# Mutating a minibinder against an ArsR/SmtB family regulator

The target is a metalloregulator ArsR/SmtB family transcription factor from Gordonibacter sp.

Target sequence: MTRLRNEGMIFRASVMQKALGEPQRMRIMKILGSSGKHTHNVSDIAKLLDISQAATTKHLRILHDAGFVTRERVDSNIFYSVDQAGLREYRQVLDCGFKAQTTPCANHYHCETCPQNSTCNTNFQWDY

Starting binder: MSYLMKEFIKYIEENREDAKEYWKENGGKFDDKPPLDFLGEAKRQLSPKELEELKKFLDELVKN

This is the structural model for those sequences.
Amino acid sequence: MTRLRNEGMIFRASVMQKALGEPQRMRIMKILGSSGKHTHNVSDIAKLLDISQAATTKHLRILHDAGFVTRERVDSNIFYSVDQAGLREYRQVLDCGFKAQTTPCANHYHCETCPQNSTCNTNFQWDY
Amino acid sequence: MSYLMKEFIKYIEENREDAKEYWKENGGKFDDKPPLDFLGEAKRQLSPKELEELKKFLDELVKN
Repeated sequence: MTRLRNEGMIFRASVMQKALGEPQRMRIMKILGSSGKHTHNVSDIAKLLDISQAATTKHLRILHDAGFVTRERVDSNIFYSVDQAGLREYRQVLDCGFKAQTTPCANHYHCETCPQNSTCNTNFQWDY
Repeated sequence: MSYLMKEFIKYIEENREDAKEYWKENGGKFDDKPPLDFLGEAKRQLSPKELEELKKFLDELVKN
């Protein structure tokens, strides 16, 4: 059995955490999390961060594609806000990922030779 | 190319031999039964167009 059969949640967790692992993107999440739904467009966010609109758009695209922000057109304006379903998924991914790790692996993560492979909680198999 | 698609391709490249073997074992399809499966995650997260592109990438990957 290949490693990849068991790594969907590791990948998803990594991708979501990488999207938040940049200070400017965390600042965007703080701004949007403290604000109403139709409050901030790209120009507003760029001014608050003191960076270009191009850089801001790049950050917002990453956050949007990872599932942390929504983009909504209202008339001629595009607004960004926190995606609450995305934040719920992120919390669930983290909770499931680290909830089952209570004991260090006795086989140094060499799962192919581990006598406890079929019953192991430490090979990052998470309930989804 | 979306952020997610770039990350899927990068992960496959970093795990190239495992990805080749798994794609062959899965019959060149994204249909997957285990809840934690990497290809199952691709099917859940990617659009149909992105899945078609990823299938082409993986099909080419397994052709020595």

All structures and binding changes described here are computational predictions, not experimental observations.

## Step 1: Glu41→Leu

Where does the Glu41→Leu variant stand relative to the running best, here the starting binder?

About level in predicted binding. In the binder's third helix, Glu41 packs against target Gly8 and Arg12 and forms a salt bridge with that arginine, but lies near the like-charged target Glu89. Leucine keeps the packing and also reaches target Phe11. Losing the salt bridge may offset the added hydrophobic contact and the relief from repulsion. The mutation is not kept.

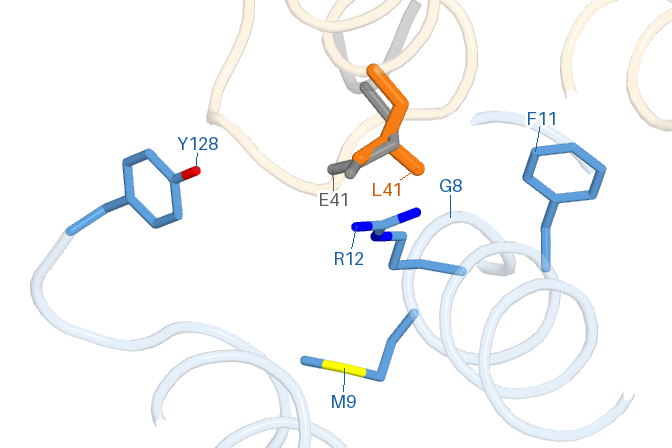
Glu41→Leu near target Gly8, Phe11 and Arg12, with the old side chain gray, the new one orange and target residues blue. The close-ups each come from a single predicted structure, whose polar contacts are dashed; the discussion ignores those that don't recur across predictions.

## Step 2: Asp37→Phe

Is Asp37→Phe better, worse or the same for binding?

Far worse, by prediction, so it is dropped. Asp37 lies in the loop before the binder's third helix, against target Arg5. With phenylalanine, the model finds no reliable way to place the binder, so the contacts cannot reveal the cause.

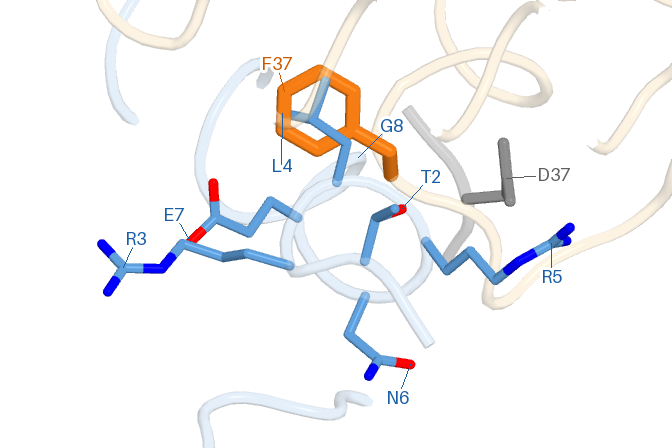
Asp37→Phe laid onto the earlier design's pose, near target Leu4, Arg5 and Gly8.

## Step 3: Tyr11→Phe and Asp37→Gly

Would Tyr11→Phe and Asp37→Gly together be worth keeping?

Not especially; predicted binding barely changes. Tyr11, in the binder's first helix, packs against target Leu4 and Phe11 and hydrogen-bonds to target Glu7. Phenylalanine lacks the hydroxyl for that bond but preserves the packing. Gly37 only grazes the target, while binder Asp18 gains a salt bridge with target Arg3. Small gains and losses may cancel, and neither mutation is carried forward.

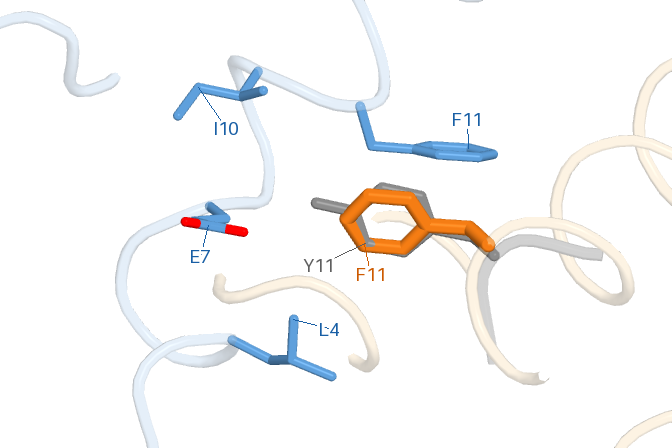
Tyr11→Phe beside target Leu4, Glu7 and Phe11.

## Step 4: Gln45→Asp

Is there any binding benefit from Gln45→Asp?

None; it is a large predicted liability and is set aside. Gln45, in the binder's third helix, rests against target Arg12. An acid might seem a natural partner for arginine, yet the variant yields no trustworthy complex. One possibility is that it concentrates too much negative charge, with binder Glu41 a helical turn away and target Glu89 nearby.

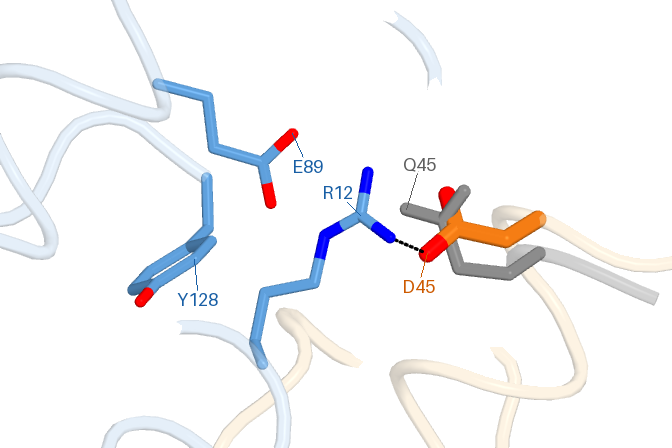
Gln45→Asp with target Arg12, Glu89 and Tyr128.

## Step 5: Glu21→Lys and Arg44→Tyr

In which direction do Glu21→Lys and Arg44→Tyr shift affinity?

Sharply downward, the model predicts, and both are discarded. Glu21, in the binder's second helix, touches target Thr2, and Arg44, in the third, touches target Tyr128. The variant's placement is uncertain. A charge reversal near the target's arginine-rich N-terminus could be unfavorable, but the two mutations cannot be judged separately.

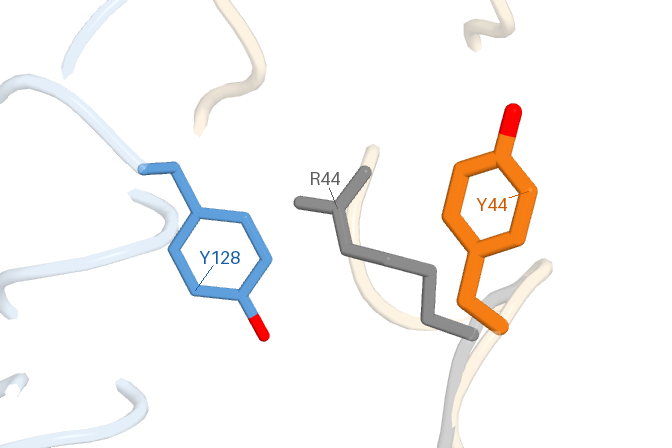
Arg44→Tyr laid onto the earlier design's pose, beside target Tyr128.

## Step 6: Leu36→Gln

Would you expect Leu36→Gln to destabilize the complex?

No, predicted stability stays about the same. Leu36, in the binder's long loop, packs against target Trp126 and Tyr128. Glutamine gives up these contacts, and its backbone hydrogen-bonds to the backbone of target Glu7 and Gly8. Binder Pro35 takes over contact with Trp126, while binder Asp18 loses touch with target Leu4. The loop appears able to compensate, and the running best stands.

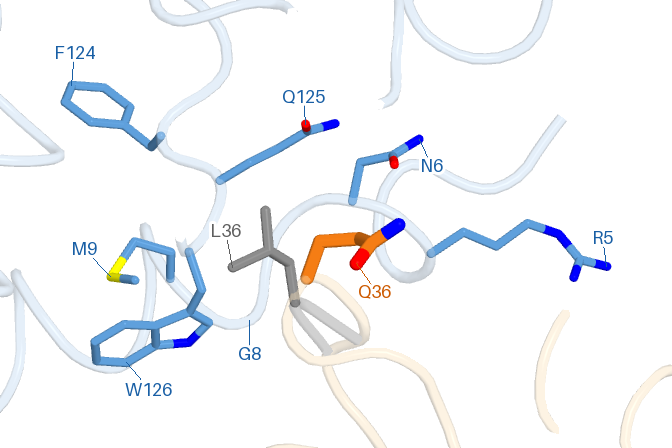
Leu36→Gln near target Gly8, Met9 and Trp126.

## Step 7: Phe8→His and Tyr11→Arg

Where does a variant with Phe8→His and Tyr11→Arg stand against the running best?

Far behind in the prediction, so it is dropped. Both original rings sit in the binder's first helix and contact target Phe11, with binder Tyr11 also covering target Leu4. No dependable binding arrangement emerges. Polar and charged replacements probably suit this hydrophobic patch poorly, though either could be responsible.

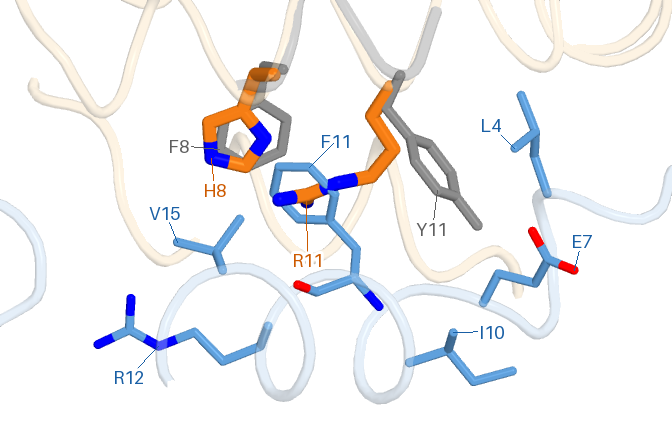
Phe8→His and Tyr11→Arg laid onto the earlier design's pose, near target Leu4, Glu7 and Phe11.

## Step 8: Phe8→Val and Phe38→Tyr

Do Phe8→Val and Phe38→Tyr make binding better, worse or the same?

Worse, according to the model, and neither is kept. Binder Phe8 and Phe38, from the first and third helices, both meet target Phe11, and Phe38 also meets target Leu4. The variant cannot be placed with confidence. Valine may leave a gap, or the tyrosine hydroxyl may be awkward in nonpolar surroundings.

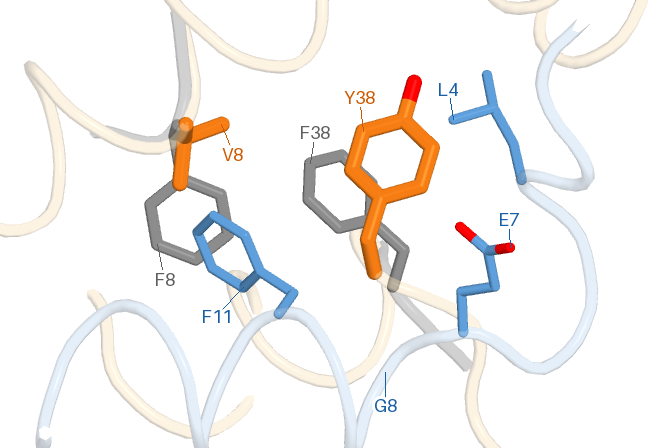
Phe8→Val and Phe38→Tyr around target Leu4, Gly8 and Phe11.

## Step 9: Leu36→Tyr

If Leu36→Tyr were adopted, would it earn its place?

Not really; computed binding hardly moves, and leucine stays. Like glutamine, tyrosine trades the packing on target Trp126 and Tyr128 for backbone hydrogen bonds with target Glu7 and Gly8. Binder Asn15 and Asp18 lose contact with target Leu4. Similar results from such different residues suggest that this side chain matters little.

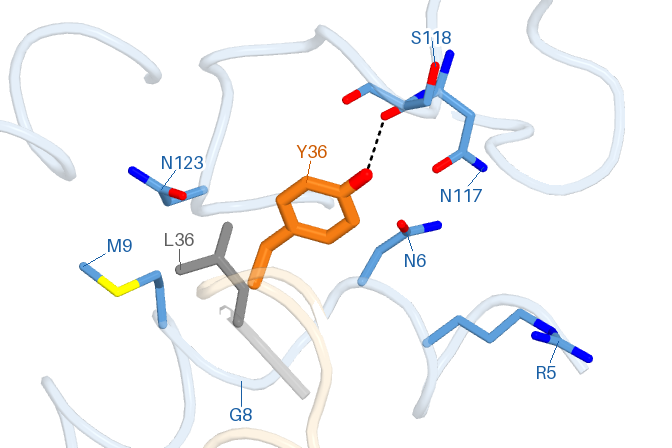
Leu36→Tyr near target Arg5, Gly8 and Met9.

## Step 10: Glu41→Leu and Gln45→Asp

Does combining Glu41→Leu with Gln45→Asp bring any benefit?

Yes, a predicted benefit, and the pair becomes the running best. Leu41 packs against target Gly8, while Asp45 takes over the salt bridge to target Arg12 that Glu41 made. Binder Asp18 also pairs with target Arg3, and binder Pro34 meets target Tyr128.

Alone, the leucine is neutral and the aspartate strongly unfavorable, so the predicted gain belongs to the combination. Plausibly, moving the acid along the helix gives Arg12 a partner without crowding negative charges together.

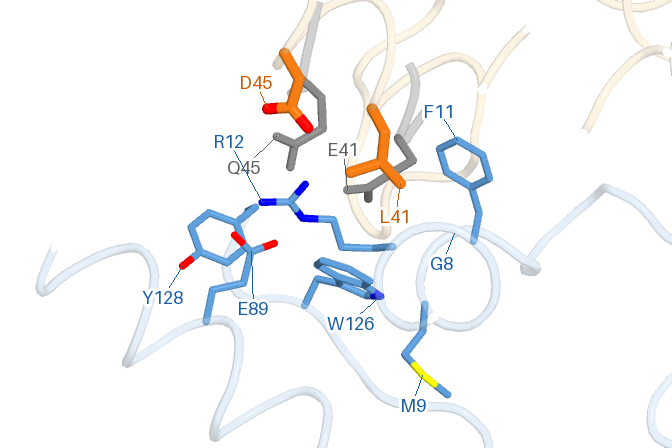
Glu41→Leu and Gln45→Asp with target Gly8, Arg12 and Glu89.

## Step 11: Tyr11→Phe and Ala19→Gly

Which way do Tyr11→Phe and Ala19→Gly move affinity?

Upward; predicted affinity rises, and both join the running best. Binder Phe11 again keeps the packing on target Leu4 and Phe11 without the hydrogen bond to target Glu7. Position 19, in the second helix, only brushes target Leu4 as either alanine or glycine. Binder Phe38 gains a backbone hydrogen bond with that leucine, while binder Asp18 loses its contacts with target Arg3 and Leu4. The binder may settle slightly differently, but neither mutation can be credited alone.

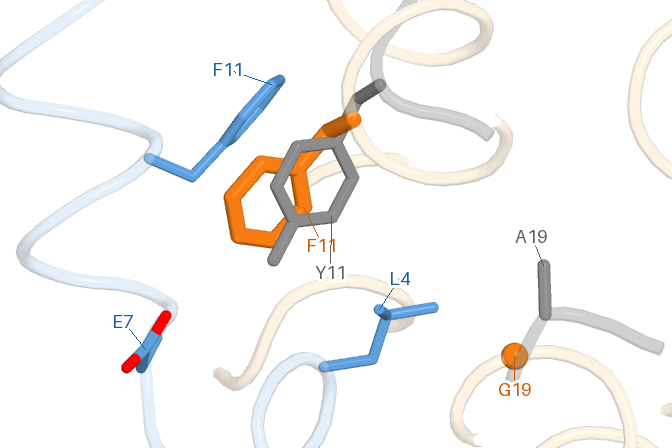
Tyr11→Phe and Ala19→Gly with target Leu4, Glu7 and Phe11.

## Step 12: Leu41→Thr

Is Leu41→Thr likely to destabilize the complex?

Yes, the predicted destabilization is large, so leucine remains. In the running best, Leu41 contacts target Gly8 and Trp126, whereas threonine touches only target Arg12. The Asp45 salt bridge and the Phe38 backbone bond disappear, and gains that include a salt bridge from binder Asp37 to target Arg5 do not compensate. Glutamate and leucine both reach Gly8, so threonine may simply be too short, and it is also less favorable in a helix.

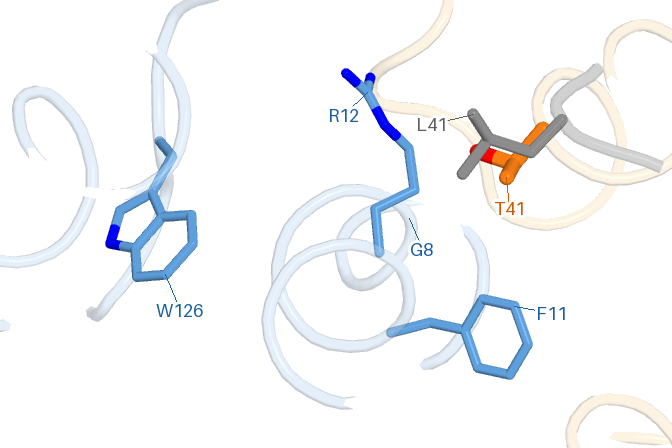
Leu41→Thr near target Gly8, Arg12 and Trp126.

## Step 13: Asn15→Gln and Pro34→Leu

How does a variant with Asn15→Gln and Pro34→Leu compare with the running best?

It falls far behind in predicted binding and is dropped. Both positions lie in binder loops, where Asn15 rests on target Leu4 and Pro34 now scarcely reaches target Tyr128. The model gives no credible complex. Asparagine and proline often set the shape of turns, so either replacement might disturb the binder's own conformation.

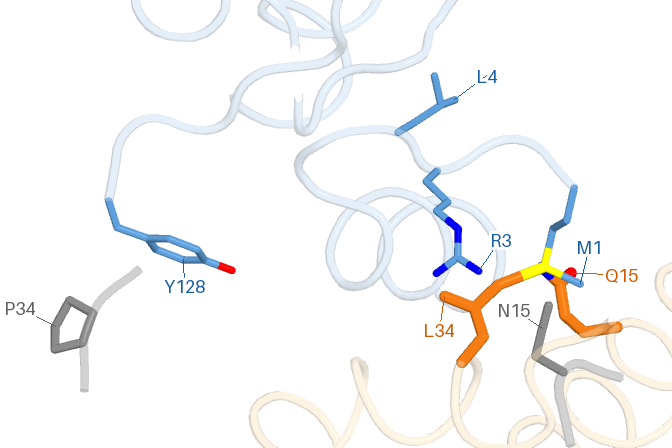
Asn15→Gln and Pro34→Leu with target Arg3, Leu4 and Tyr128.

## Step 14: Asp37→Phe

On the present running best, is Asp37→Phe better, worse or the same?

Better, by prediction, and it is carried forward. Phe37 packs against target Arg5 as aspartate did, and an aromatic face can pair well with arginine. That arginine also gains a hydrogen bond from binder Asn26 and a salt bridge with binder Asp31. Binder Phe11 picks up target Glu7, while the Phe38 backbone bond to target Leu4 and the Leu41 contact with target Trp126 are lost.

The same mutation fares very poorly in step 2. The mutations adopted since then may position the loop to accommodate the ring.

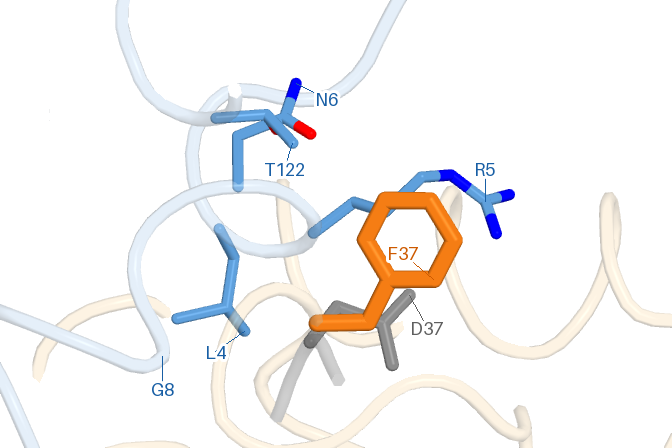
Asp37→Phe near target Leu4, Arg5 and Gly8.

## Step 15: Phe8→Leu and Phe11→Leu

Would the binder mutations Phe8→Leu and Phe11→Leu be worth adopting?

No, predicted binding declines steeply. Both rings pack against target Phe11, and the one at position 11 also touches target Leu4 and Glu7. With leucines, the binder has no well-defined placement. Hydrophobicity alone seems insufficient, and at least one position may need the size or flatness of a ring.

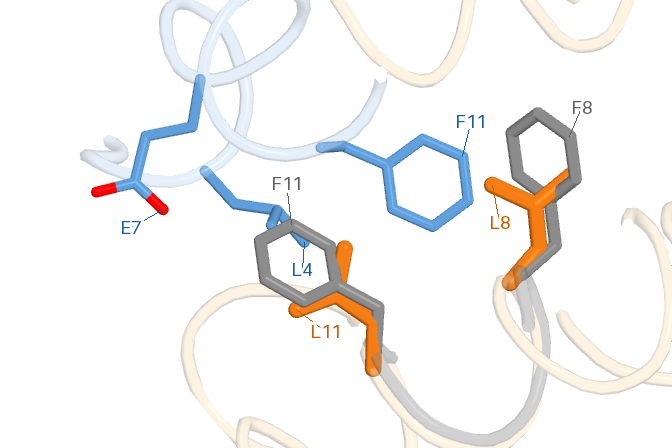
Phe8→Leu and Phe11→Leu laid onto the earlier design's pose, near target Leu4, Glu7 and Phe11.

## Step 16: Tyr3→His

Does Tyr3→His offer any binding benefit?

None; the model treats it as a severe liability, and tyrosine stays. Early in the binder's first helix, Tyr3 nestles among target Val15, Ala19, Ile62, Asp65 and Ala66. Its hydroxyl hydrogen-bonds to the backbone of Val15 and Ala19, and its own backbone bonds to Asp65. The histidine variant docks unreliably, probably because a smaller, more polar ring cannot both fill the site and reach those backbone groups.

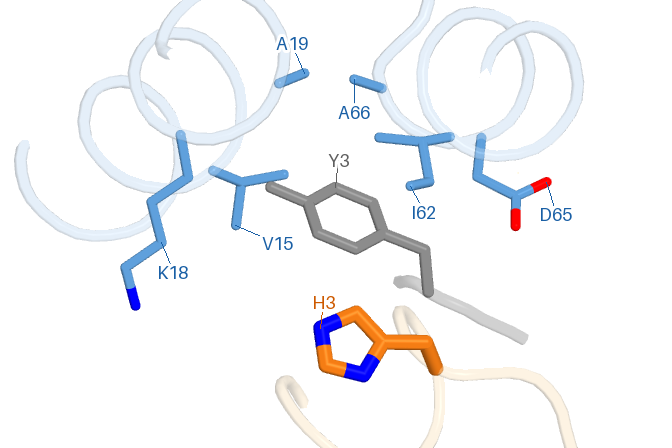
Tyr3→His among target Val15, Ala19, Ile62, Asp65 and Ala66.

## Step 17: Asp45→Phe

In which direction does Asp45→Phe shift affinity?

Steeply downward in the prediction, so it is not adopted. By now binder Asp45 makes only glancing contact with target Arg12, yet phenylalanine leaves the model without a convincing complex. So slight a contact does not explain the drop, though bulk or the loss of charge near the arginine may contribute.

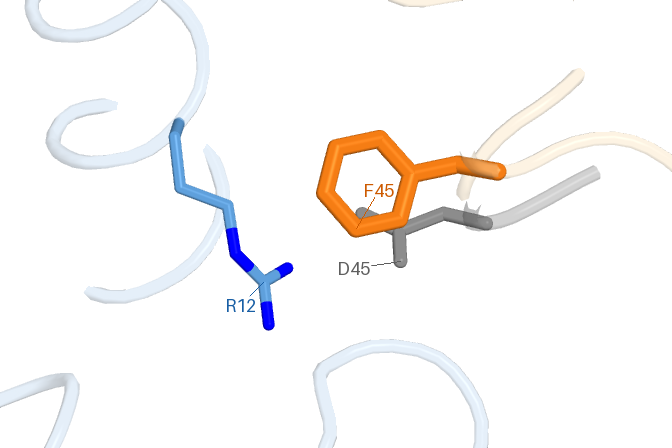
Asp45→Phe beside target Arg12.

## Step 18: Ser2→Lys

Would you expect Ser2→Lys to destabilize the complex?

Yes, the complex is predicted to be much less stable, and serine is retained. At the binder's N-terminus, Ser2 just skims target Asp65. Lysine hydrogen-bonds to that acid through its backbone but forms no salt bridge. Binder Leu4 gains contact with target Val15, while binder Asp31 loses target Arg5 and binder Pro35 loses its packing and backbone bond with target Met9. These distant losses suggest a shift that loosens the long loop.

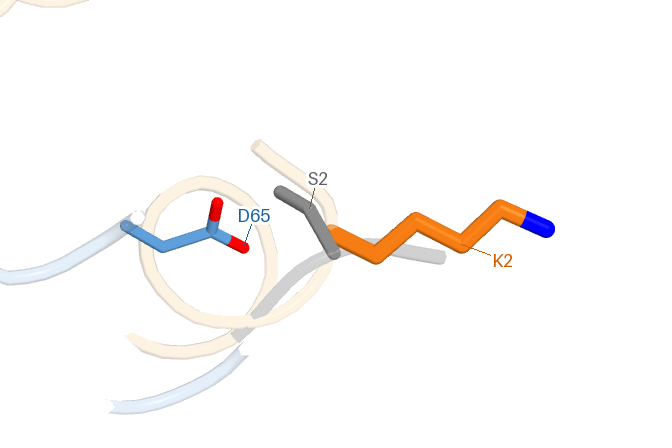
Ser2→Lys beside target Asp65.

## The resulting design

The best design overall comes from step 14 and carries Tyr11→Phe, Ala19→Gly, Asp37→Phe, Glu41→Leu and Gln45→Asp. It is predicted to bind far better than the starting binder, with a confidently modelled interface.

Final binder: MSYLMKEFIKFIEENREDGKEYWKENGGKFDDKPPLFFLGLAKRDLSPKELEELKKFLDELVKN

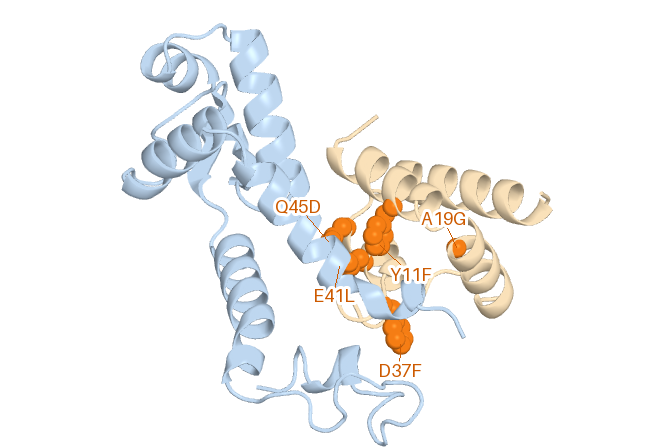
The whole final complex, with the target pale blue, the binder pale orange and side chains that differ from the start as orange spheres.

## What this target wants from a binder

The predictions favor an aromatic core. Binder Tyr3 supplies both bulk and a hydroxyl at the site around target Val15, Ala19 and Ile62. Rings at binder positions 8, 11 and 38 cover target Leu4 and Phe11, with phenylalanine sufficient at 11.

Around that core, the modelled interface pairs binder Glu7 with target Lys18. It surrounds target Arg5 with binder Tyr22, Glu25, Asn26, Asp31 and Phe37, although the last helps only after other mutations are in place. Near target Gly8 and Arg12, the predictions favor Leu41 together with Asp45. Position 36 appears to contribute through its backbone and tolerates varied side chains.

The predictions argue against shrinking the core rings or making them more polar, and against acids at both 41 and 45. They also disfavor threonine at 41, phenylalanine at 45, lysine at 2, and the paired replacements tried at 15 and 34 and at 21 and 44.